The target was the C-terminal domain of Drosophila melanogaster glutathione S-transferase D1: CPKKRAVINQRLYFDMGTLYQSFANYYYPQVFAKAPADPEAFKKIEAAFEFLNTFLEGQDYAAGDSLTVADIALVATVSTFEVAKFEISKYANVNRWYENAKKVTPGWEENWAGCLEFKKYF

The starting binder was a nanobody (VHH) of 118 residues: EVQLVESGGGLVQPGGSLTLSCAASGSTIDGYALAWYRQAPGKKRELVAGILPFGPAEYMDSVKGRFTISRDNAKNSVYLQMNSLRAEDTAVYYCAATLLSDLSKLYWGQGTLVTVSS

Backbone model:
């Protein structure tokens, strides 16, 4: 369906260009250049999580009623934030969606070899 | 606490290749940002390549296209593949690990010497 594909594509661009980029912009300077934390970069993380929380309002998955590649990509990005101890629970829809994704990923990974790196975090 | 041990350094001719390895022990590397740094005589230590648990690799401009960082969480190791080596790549190369949940937790290996010379 073209409409569902458009939503999936939008979620993938959001993951790459907004959510993951906000992680990199905040953490990369601290980790690799030993720079002090940048509060403006942190606000971008919070804004990105607010957008994700809004996308997930009233639906089980990132692009609608079923698991798609958008969920897989977003779960991987959110896992990096969890490893860094970002407070995901502050965002109710994201937290609900993410906890469900953790449950479905092990069974799904048995059928998809590309998720081996994801398994190591859970 | 993580201990890091580098290997793979040595003497190589210009245009040659080397693979550096860094084996971690004491803890798994899953939650760590991993990186290679280098320091040539008389120069500041500089980031060569870095990799986060799920993120793409990051490279300094002078090594893009020639060097590849990778991590193998199952083997608890990080690697640096160095191709098309040049004299200016001569340096002591250091493996480093930074815990993402506590950025004050930074660990270094002892370094491995790479010499690129005719």
């Amino acid at each position: 369906c073209p409409k569902k594909r458009a939503v999936i594509n939008q979620r993938l661009y959001f993951d790459m260009g907004t959510l993951y980029q906000s992680f990199a912009n905040y953490y990369y300077p601290q980790v690799f250049a030993k720079a002090p934390a940048d509060p403006e970069a942190f606000k971008k993380i919070e804004a990105a999580f607010e957008f994700l929380n809004t996308f997930l309002e009233g639906q089980d998955y990132a692009a609608g009623d079923s698991l798609t590649v958008a969920d897989i990509a977003l779960v991987a990005t959110v896992s990096t934030f969890e490893v860094a101890k970002f407070e995901i629970s502050k965002y109710a829809n994201v937290n609900r969606w993410y906890e469900n994704a953790k449950k479905v990923t092990p069974g799904w990974e048995e059928n998809w070899a590309g998720c081996l790196e994801f398994k190591k975090y859970f | 606490e993580v201990q890091l041990v580098e290997s793979g350094g040595g003497l190589v001719q210009p245009g040659g290749s080397l693979t550096l390895s860094c084996a971690a022990s004491g803890s798994t590397i899953d939650g760590y940002a991993l990186a290679w740094y280098r320091q040539a005589p008389g120069k500041k230590r500089e980031l060569v390549a870095g990799i986060l648990p799920f993120g793409p690799a990051e490279y300094m401009d002078s090594v893009k296209g020639r060097f590849t960082i990778s991590r193998d969480n199952a083997k608890n190791s990080v690697y640096l593949q160095m191709n098309s080596l040049r004299a200016e790549d001569t340096a002591v190369y250091y493996c480093a690990a930074t815990l993402l949940s506590d950025l004050s937790k930074l660990y270094w290996g002892q370094g491995t010497l790479v010499t690129v010379s005719s």

The site was largely helical. Target F23, Y28, V31 and F32 formed a hydrophobic patch, with Y20, Q30 and the loop residue K34 nearby, while a second stretch ran from S79 to K85. The nanobody met both regions with its CDR2 and CDR3 loops, and its CDR1 and framework also reached target F32. Numbering is sequential along each chain and follows no antibody scheme.

All structures and outcomes here were computed, so the rankings reflect predictions about the interface and not measured affinities. Each round mutated the working design, meaning the best so far, and was compared with it.

## Round 1

Three binder mutations came together: F to H at position 54, G to A at position 55 and K to Y at position 105. In CDR2, F54 had rested on target S79 and T80, and G55 had grazed Y20, while K105 in CDR3 had no consistent partner. The variant ranked far lower and could not be placed reliably on the target. This round alone could not show which mutation was responsible.

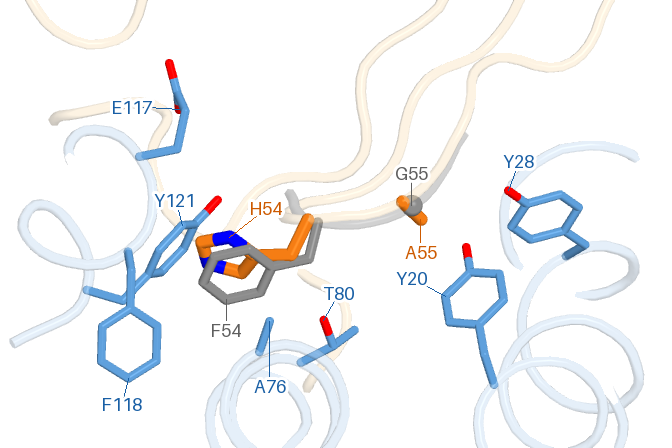
F to H at position 54 and G to A at position 55, overlaid on the earlier pose near target Y20 and T80, with old side chains gray, new ones orange and target residues blue. In every panel, a dashed line is a polar contact in that particular model; the text follows the consensus of the predictions, so the two can differ.

## Round 2

The mutation was P to W at position 53, a CDR2 residue without a lasting target contact. Predicted affinity fell sharply, and no dependable binding mode emerged. Proline may have held the loop in shape, or the bulky indole may have lacked room.

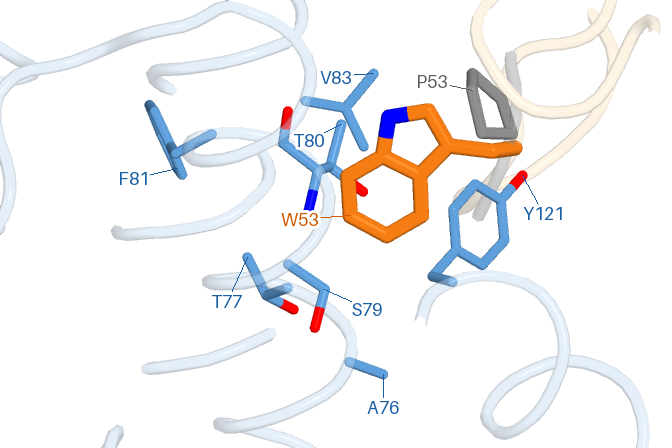
P to W at position 53, overlaid on the earlier pose near target S79, T80 and V83.

## Round 3

F to H at position 54 was tried alone, replacing the ring that lay against target S79 and T80. The result was a far poorer predicted binder with an uncertain placement. In the starting background, this mutation was therefore enough to do damage, perhaps because that interface relied on the larger, less polar phenyl ring.

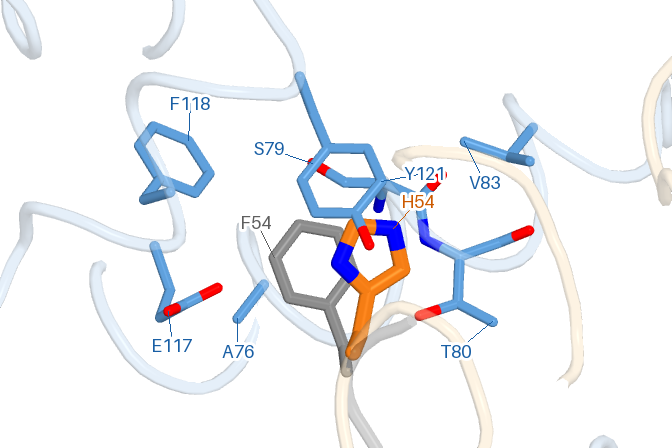
F to H at position 54, overlaid on the earlier pose beside target S79 and T80.

## Round 4

This round combined E to Y at position 58 in CDR2 with L to H at position 103 and L to Y at position 106 in CDR3. The old residues had touched target Y28, Q30 and K34, respectively. Together the mutations were predicted to be severely damaging, and they gave no trustworthy complex. Three new rings may have been hard to accommodate, though their effects could not be separated.

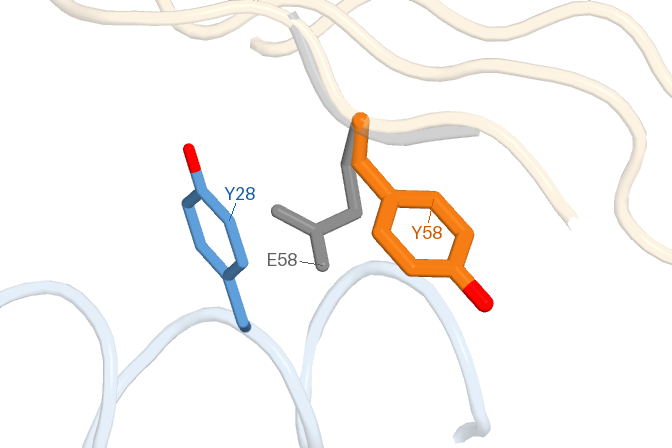
E to Y at position 58, overlaid on the earlier pose beside target Y28.

## Round 5

P to V at position 56 replaced a CDR2 proline that lay against target Y20 and made a backbone hydrogen bond to Y28. The variant was predicted to bind much more weakly. Its position on the target was unresolved, but valine branches close to the backbone and may have suited this turn poorly.

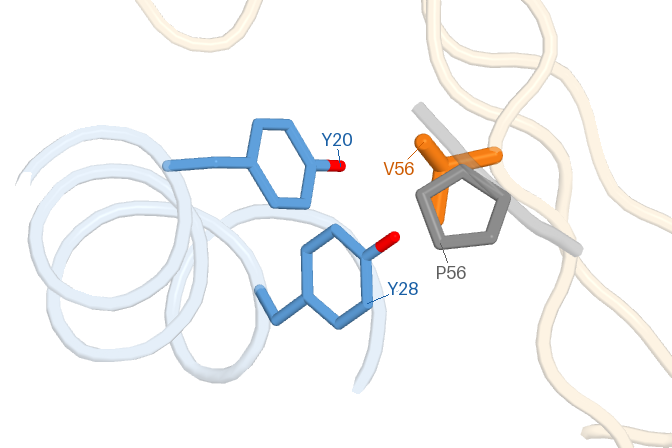
P to V at position 56, overlaid on the earlier pose near target Y20 and Y28.

## Round 6

In CDR3, S to G at position 101 removed a small side chain that had leaned on target K85. Predicted affinity dropped steeply, leaving no reliable structure to inspect. Glycine has no beta carbon and allows more backbone motion, so it may have both lost the contact and loosened the loop.

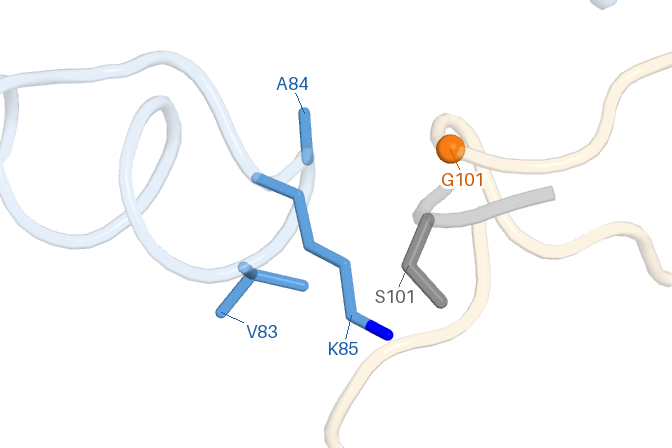
S to G at position 101, overlaid on the earlier pose near target V83, A84 and K85.

## Round 7

L to G at position 52 changed the CDR2 residue that sat among target F23, Y28 and F32. This design ranked far below the working design and found no convincing placement. Removing the leucine side chain probably left a gap against the three aromatic rings.

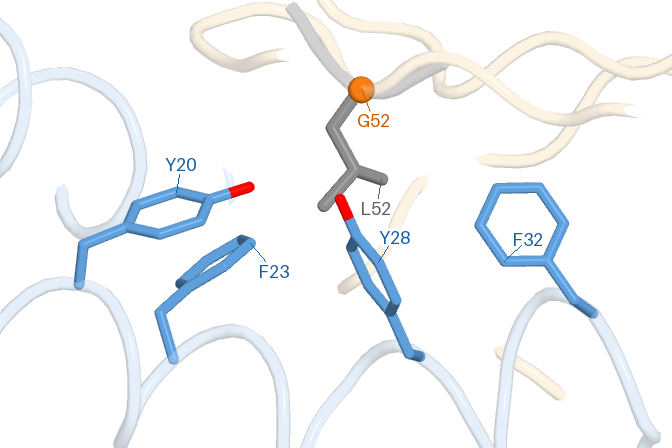
L to G at position 52, overlaid on the earlier pose among target F23, Y28 and F32.

## Round 8

G to I at position 50 added a side chain at the start of CDR2, where glycine had only brushed target F32. Binding was predicted to be far weaker, and the complex was poorly defined. A plausible reason was that target F32 approached too closely to leave space for isoleucine.

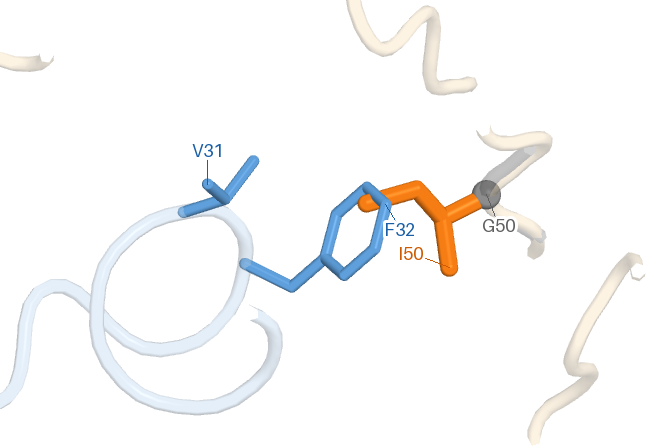
G to I at position 50, overlaid on the earlier pose near target V31 and F32.

## Round 9

L to M at position 52 exchanged the leucine that touched target F23, Y28 and F32 for another nonpolar residue. Predicted affinity rose greatly, and the variant became the working design.

M52 kept those partners and also reached target Y27 and V31, while binder F54 gained a contact with target W108. The longer, unbranched and more flexible methionine probably followed the contours of the aromatic patch more closely than leucine could.

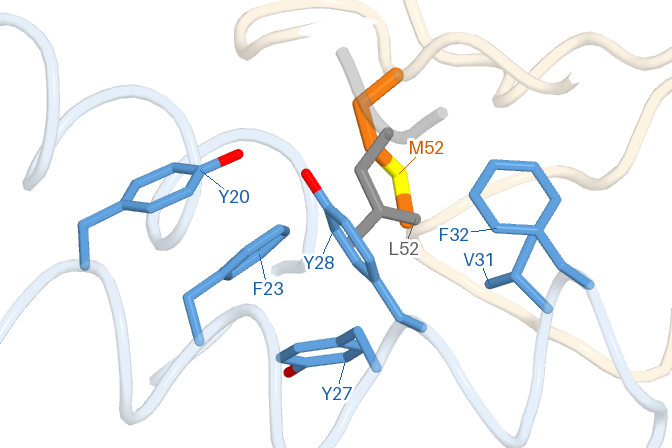
L to M at position 52 among target F23, Y27, Y28, V31 and F32.

## Round 10

With M52 in place, I to Y at position 51 altered a CDR2 residue that had only skimmed target F32. The variant was a much poorer predicted binder. Y51 still hardly met F32, but the nanobody shifted on the target, and its F54 lost contact with target V83 and W108. The larger ring probably acted indirectly, by disturbing the support for the loop.

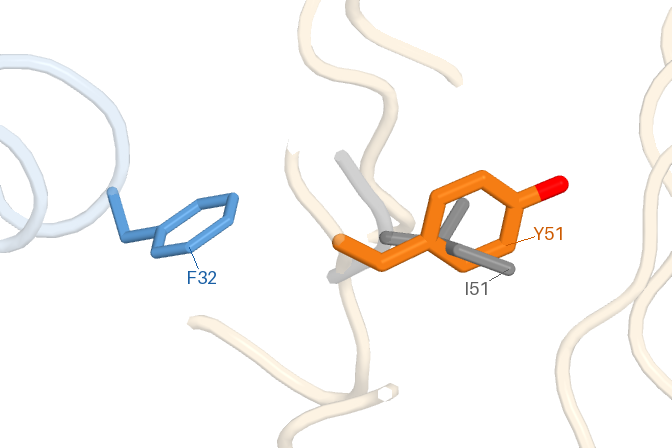
I to Y at position 51 near target F32, with the old binder overlaid on the new pose.

## Round 11

P to Y at position 56 replaced the proline resting on target Y20. The mutation was predicted to be tolerated, with essentially no change in rank, and it was not kept. Y56 retained target Y20 and reached L116, while binder M52 lost target Y27. The gain and loss may have offset each other.

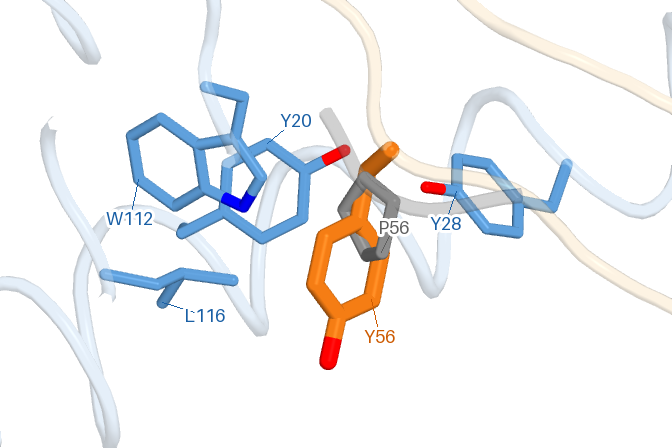
P to Y at position 56 near target Y20 and L116.

## Round 12

G to K at position 50 put a long, charged side chain where glycine had lightly touched target F32. Predicted affinity fell heavily, and no credible binding mode remained. Crowding was again a likely cause, possibly compounded by the cost of burying a charge.

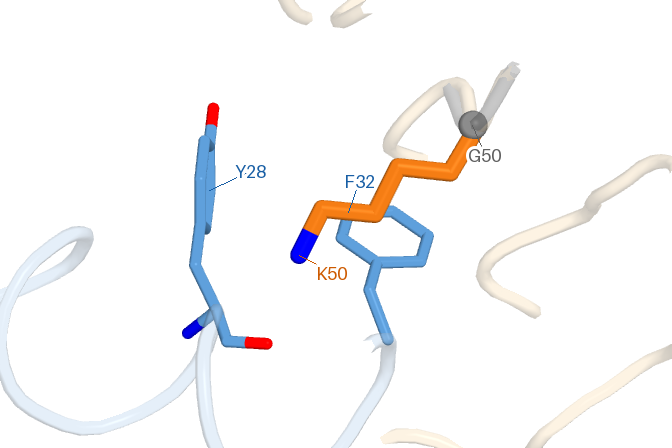
G to K at position 50, overlaid on the earlier pose near target Y28 and F32.

## Round 13

The mutations were F to H at position 54, S to A at position 101 and L to E at position 106. In the working design, F54 had contacted target T80, V83, W108 and W112, while S101 lay against target K85 and L106 against K34. The variant was predicted to bind more tightly, and all three mutations were carried forward alongside M52.

H54 lay against target S79 and W112, with a hydrogen bond to S79 and a backbone hydrogen bond to T80. A101 still touched target K85, suggesting that this contact needed no hydroxyl. E106 stayed against target K34 and added a salt bridge with it, although binder M52 lost target Y27.

The new polar pairings plausibly explained the gain, but no single mutation could be credited. Histidine at position 54 had been damaging alone in round 3, so its effect may have depended on M52 or the accompanying mutations.

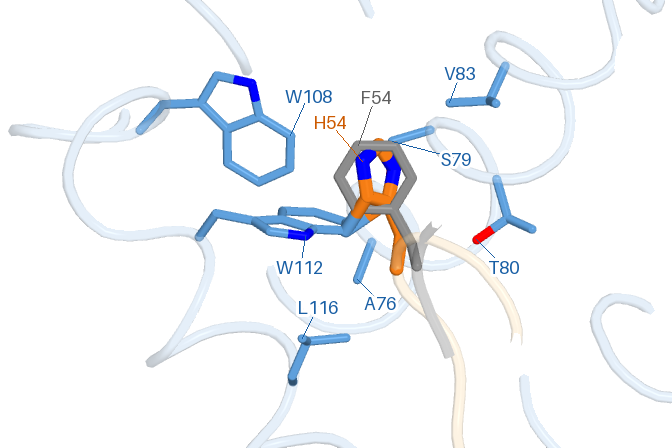
F to H at position 54 beside target S79, T80 and W112.

## Round 14

In CDR1, A to D at position 33 changed a residue in marginal contact with target V31. The variant ranked far lower, with no well-defined complex. A carboxylate beside that nonpolar side chain would probably have shed water without finding a compensating partner.

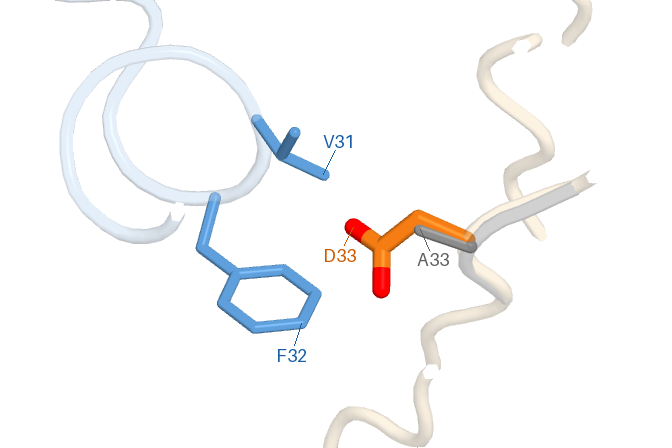
A to D at position 33, overlaid on the earlier pose near target V31 and F32.

## Round 15

L to H at position 34 in CDR1 accompanied I to V at position 51 and P to A at position 56. Binder L34 and I51 had only grazed target F32, and P56 had rested on Y20. Predicted affinity was about unchanged, and the working design stayed as it was.

H34 and V51 remained at the fringe of target F32, and A56 only brushed Y20 and Y28. Close packing by proline therefore seemed dispensable in this background, although the mutations could have masked one another.

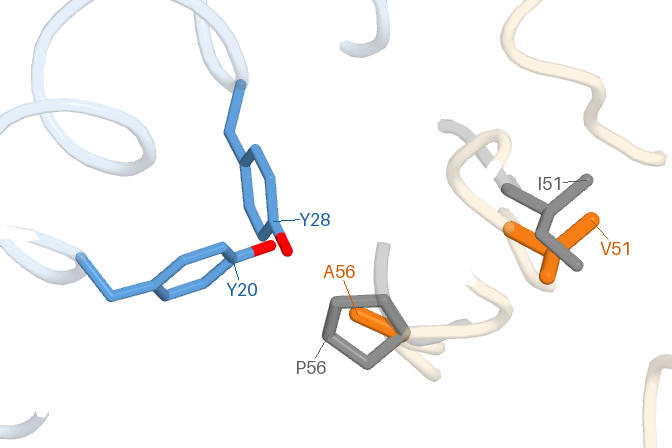
P to A at position 56 and I to V at position 51, with target Y20 and Y28.

## Round 16

G to A at position 50 added a single methyl group to the residue just within reach of target F32. This gave a poorer predicted binder, which was set aside.

A50 now pressed on target F32, while binder L100 gained target F23 and binder L103 gained V31. However, binder A35 lost target F32, binder Y37 lost its hydrogen bond to the F32 backbone, and binder M52 lost target V31. Even a methyl group appeared to push F32 out of its seat, consistent with the heavier penalties for isoleucine and lysine.

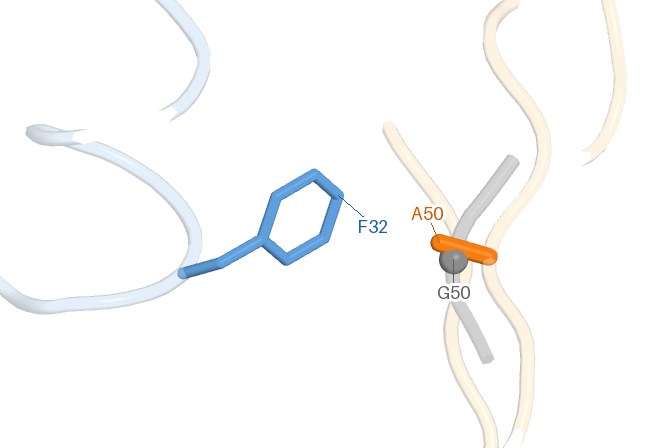
G to A at position 50 beside target F32.

## Round 17

L to S at position 103 shortened the CDR3 side chain that lay along target Q30. The mutation was predicted to be highly damaging. S103 made only glancing contact with target Q30 and K34, while binder A33 gained target F32 and binder L100 gained F23 and Y27. Those additions apparently could not replace the packing surface that leucine had offered.

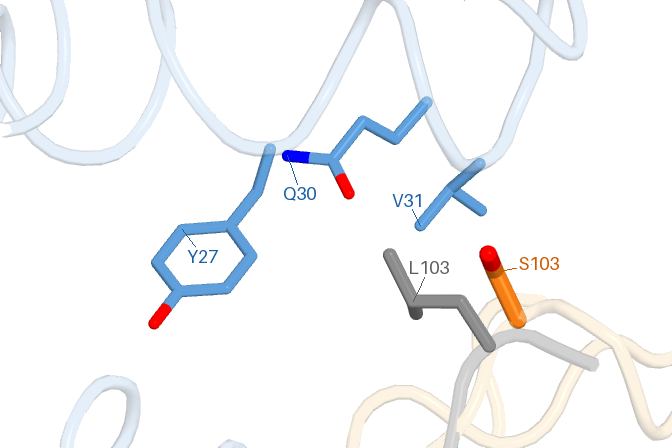
L to S at position 103 near target Y27, Q30 and V31.

## The final design and the target's preferences

The best design came from round 13 and differed from the start by carrying M52, H54, A101 and E106. It ranked far higher than the start, although confidence in its predicted interface was only moderate.

Its sequence was: EVQLVESGGGLVQPGGSLTLSCAASGSTIDGYALAWYRQAPGKKRELVAGIMPHGPAEYMDSVKGRFTISRDNAKNSVYLQMNSLRAEDTAVYYCAATLLADLSKEYWGQGTLVTVSS

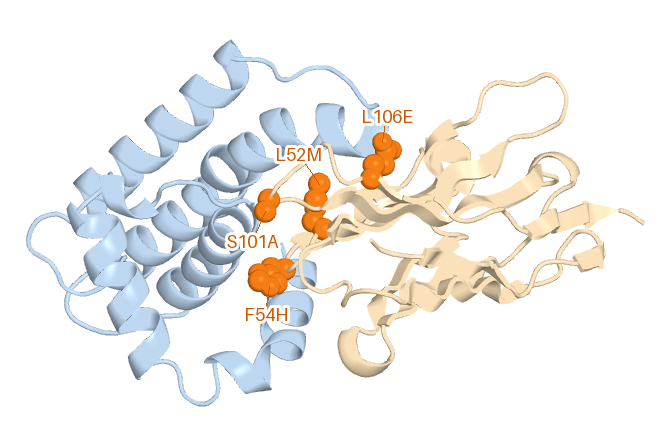
The whole final complex, with the target pale blue, the binder pale orange and the side chains that differ from the start as orange spheres.

The predictions favored a flexible hydrophobic side chain at binder position 52, filling the patch of target F23, Y28, V31 and F32. Methionine there was the only mutation predicted to be advantageous on its own. Target F32 also seemed to need room to settle against binder A35 and L47, with its backbone bonded to binder Y37, and glycine at position 50 outranked every replacement tried.

Around this core, the favored combination placed a hydrogen-bonding histidine at binder position 54 against target S79 and T80, a small alanine at 101 against K85, and an acidic glutamate at 106 against K34. These were supported only as a set, in the presence of M52. Leucine was strongly preferred to serine at binder position 103, beside target Q30. Position 56 was more permissive in later backgrounds, accepting tyrosine or, with other mutations, alanine, although valine had fared badly in the starting design.

The predictions argued against adding a side chain at binder position 50, placing large rings at 51 or 53, introducing an acid at 33, or trimming 52 or 101 to glycine. Several of these positions hardly touched the target, so the favored binder appeared to need a well-supported CDR2 and clearance around target F32 as well as good direct contacts.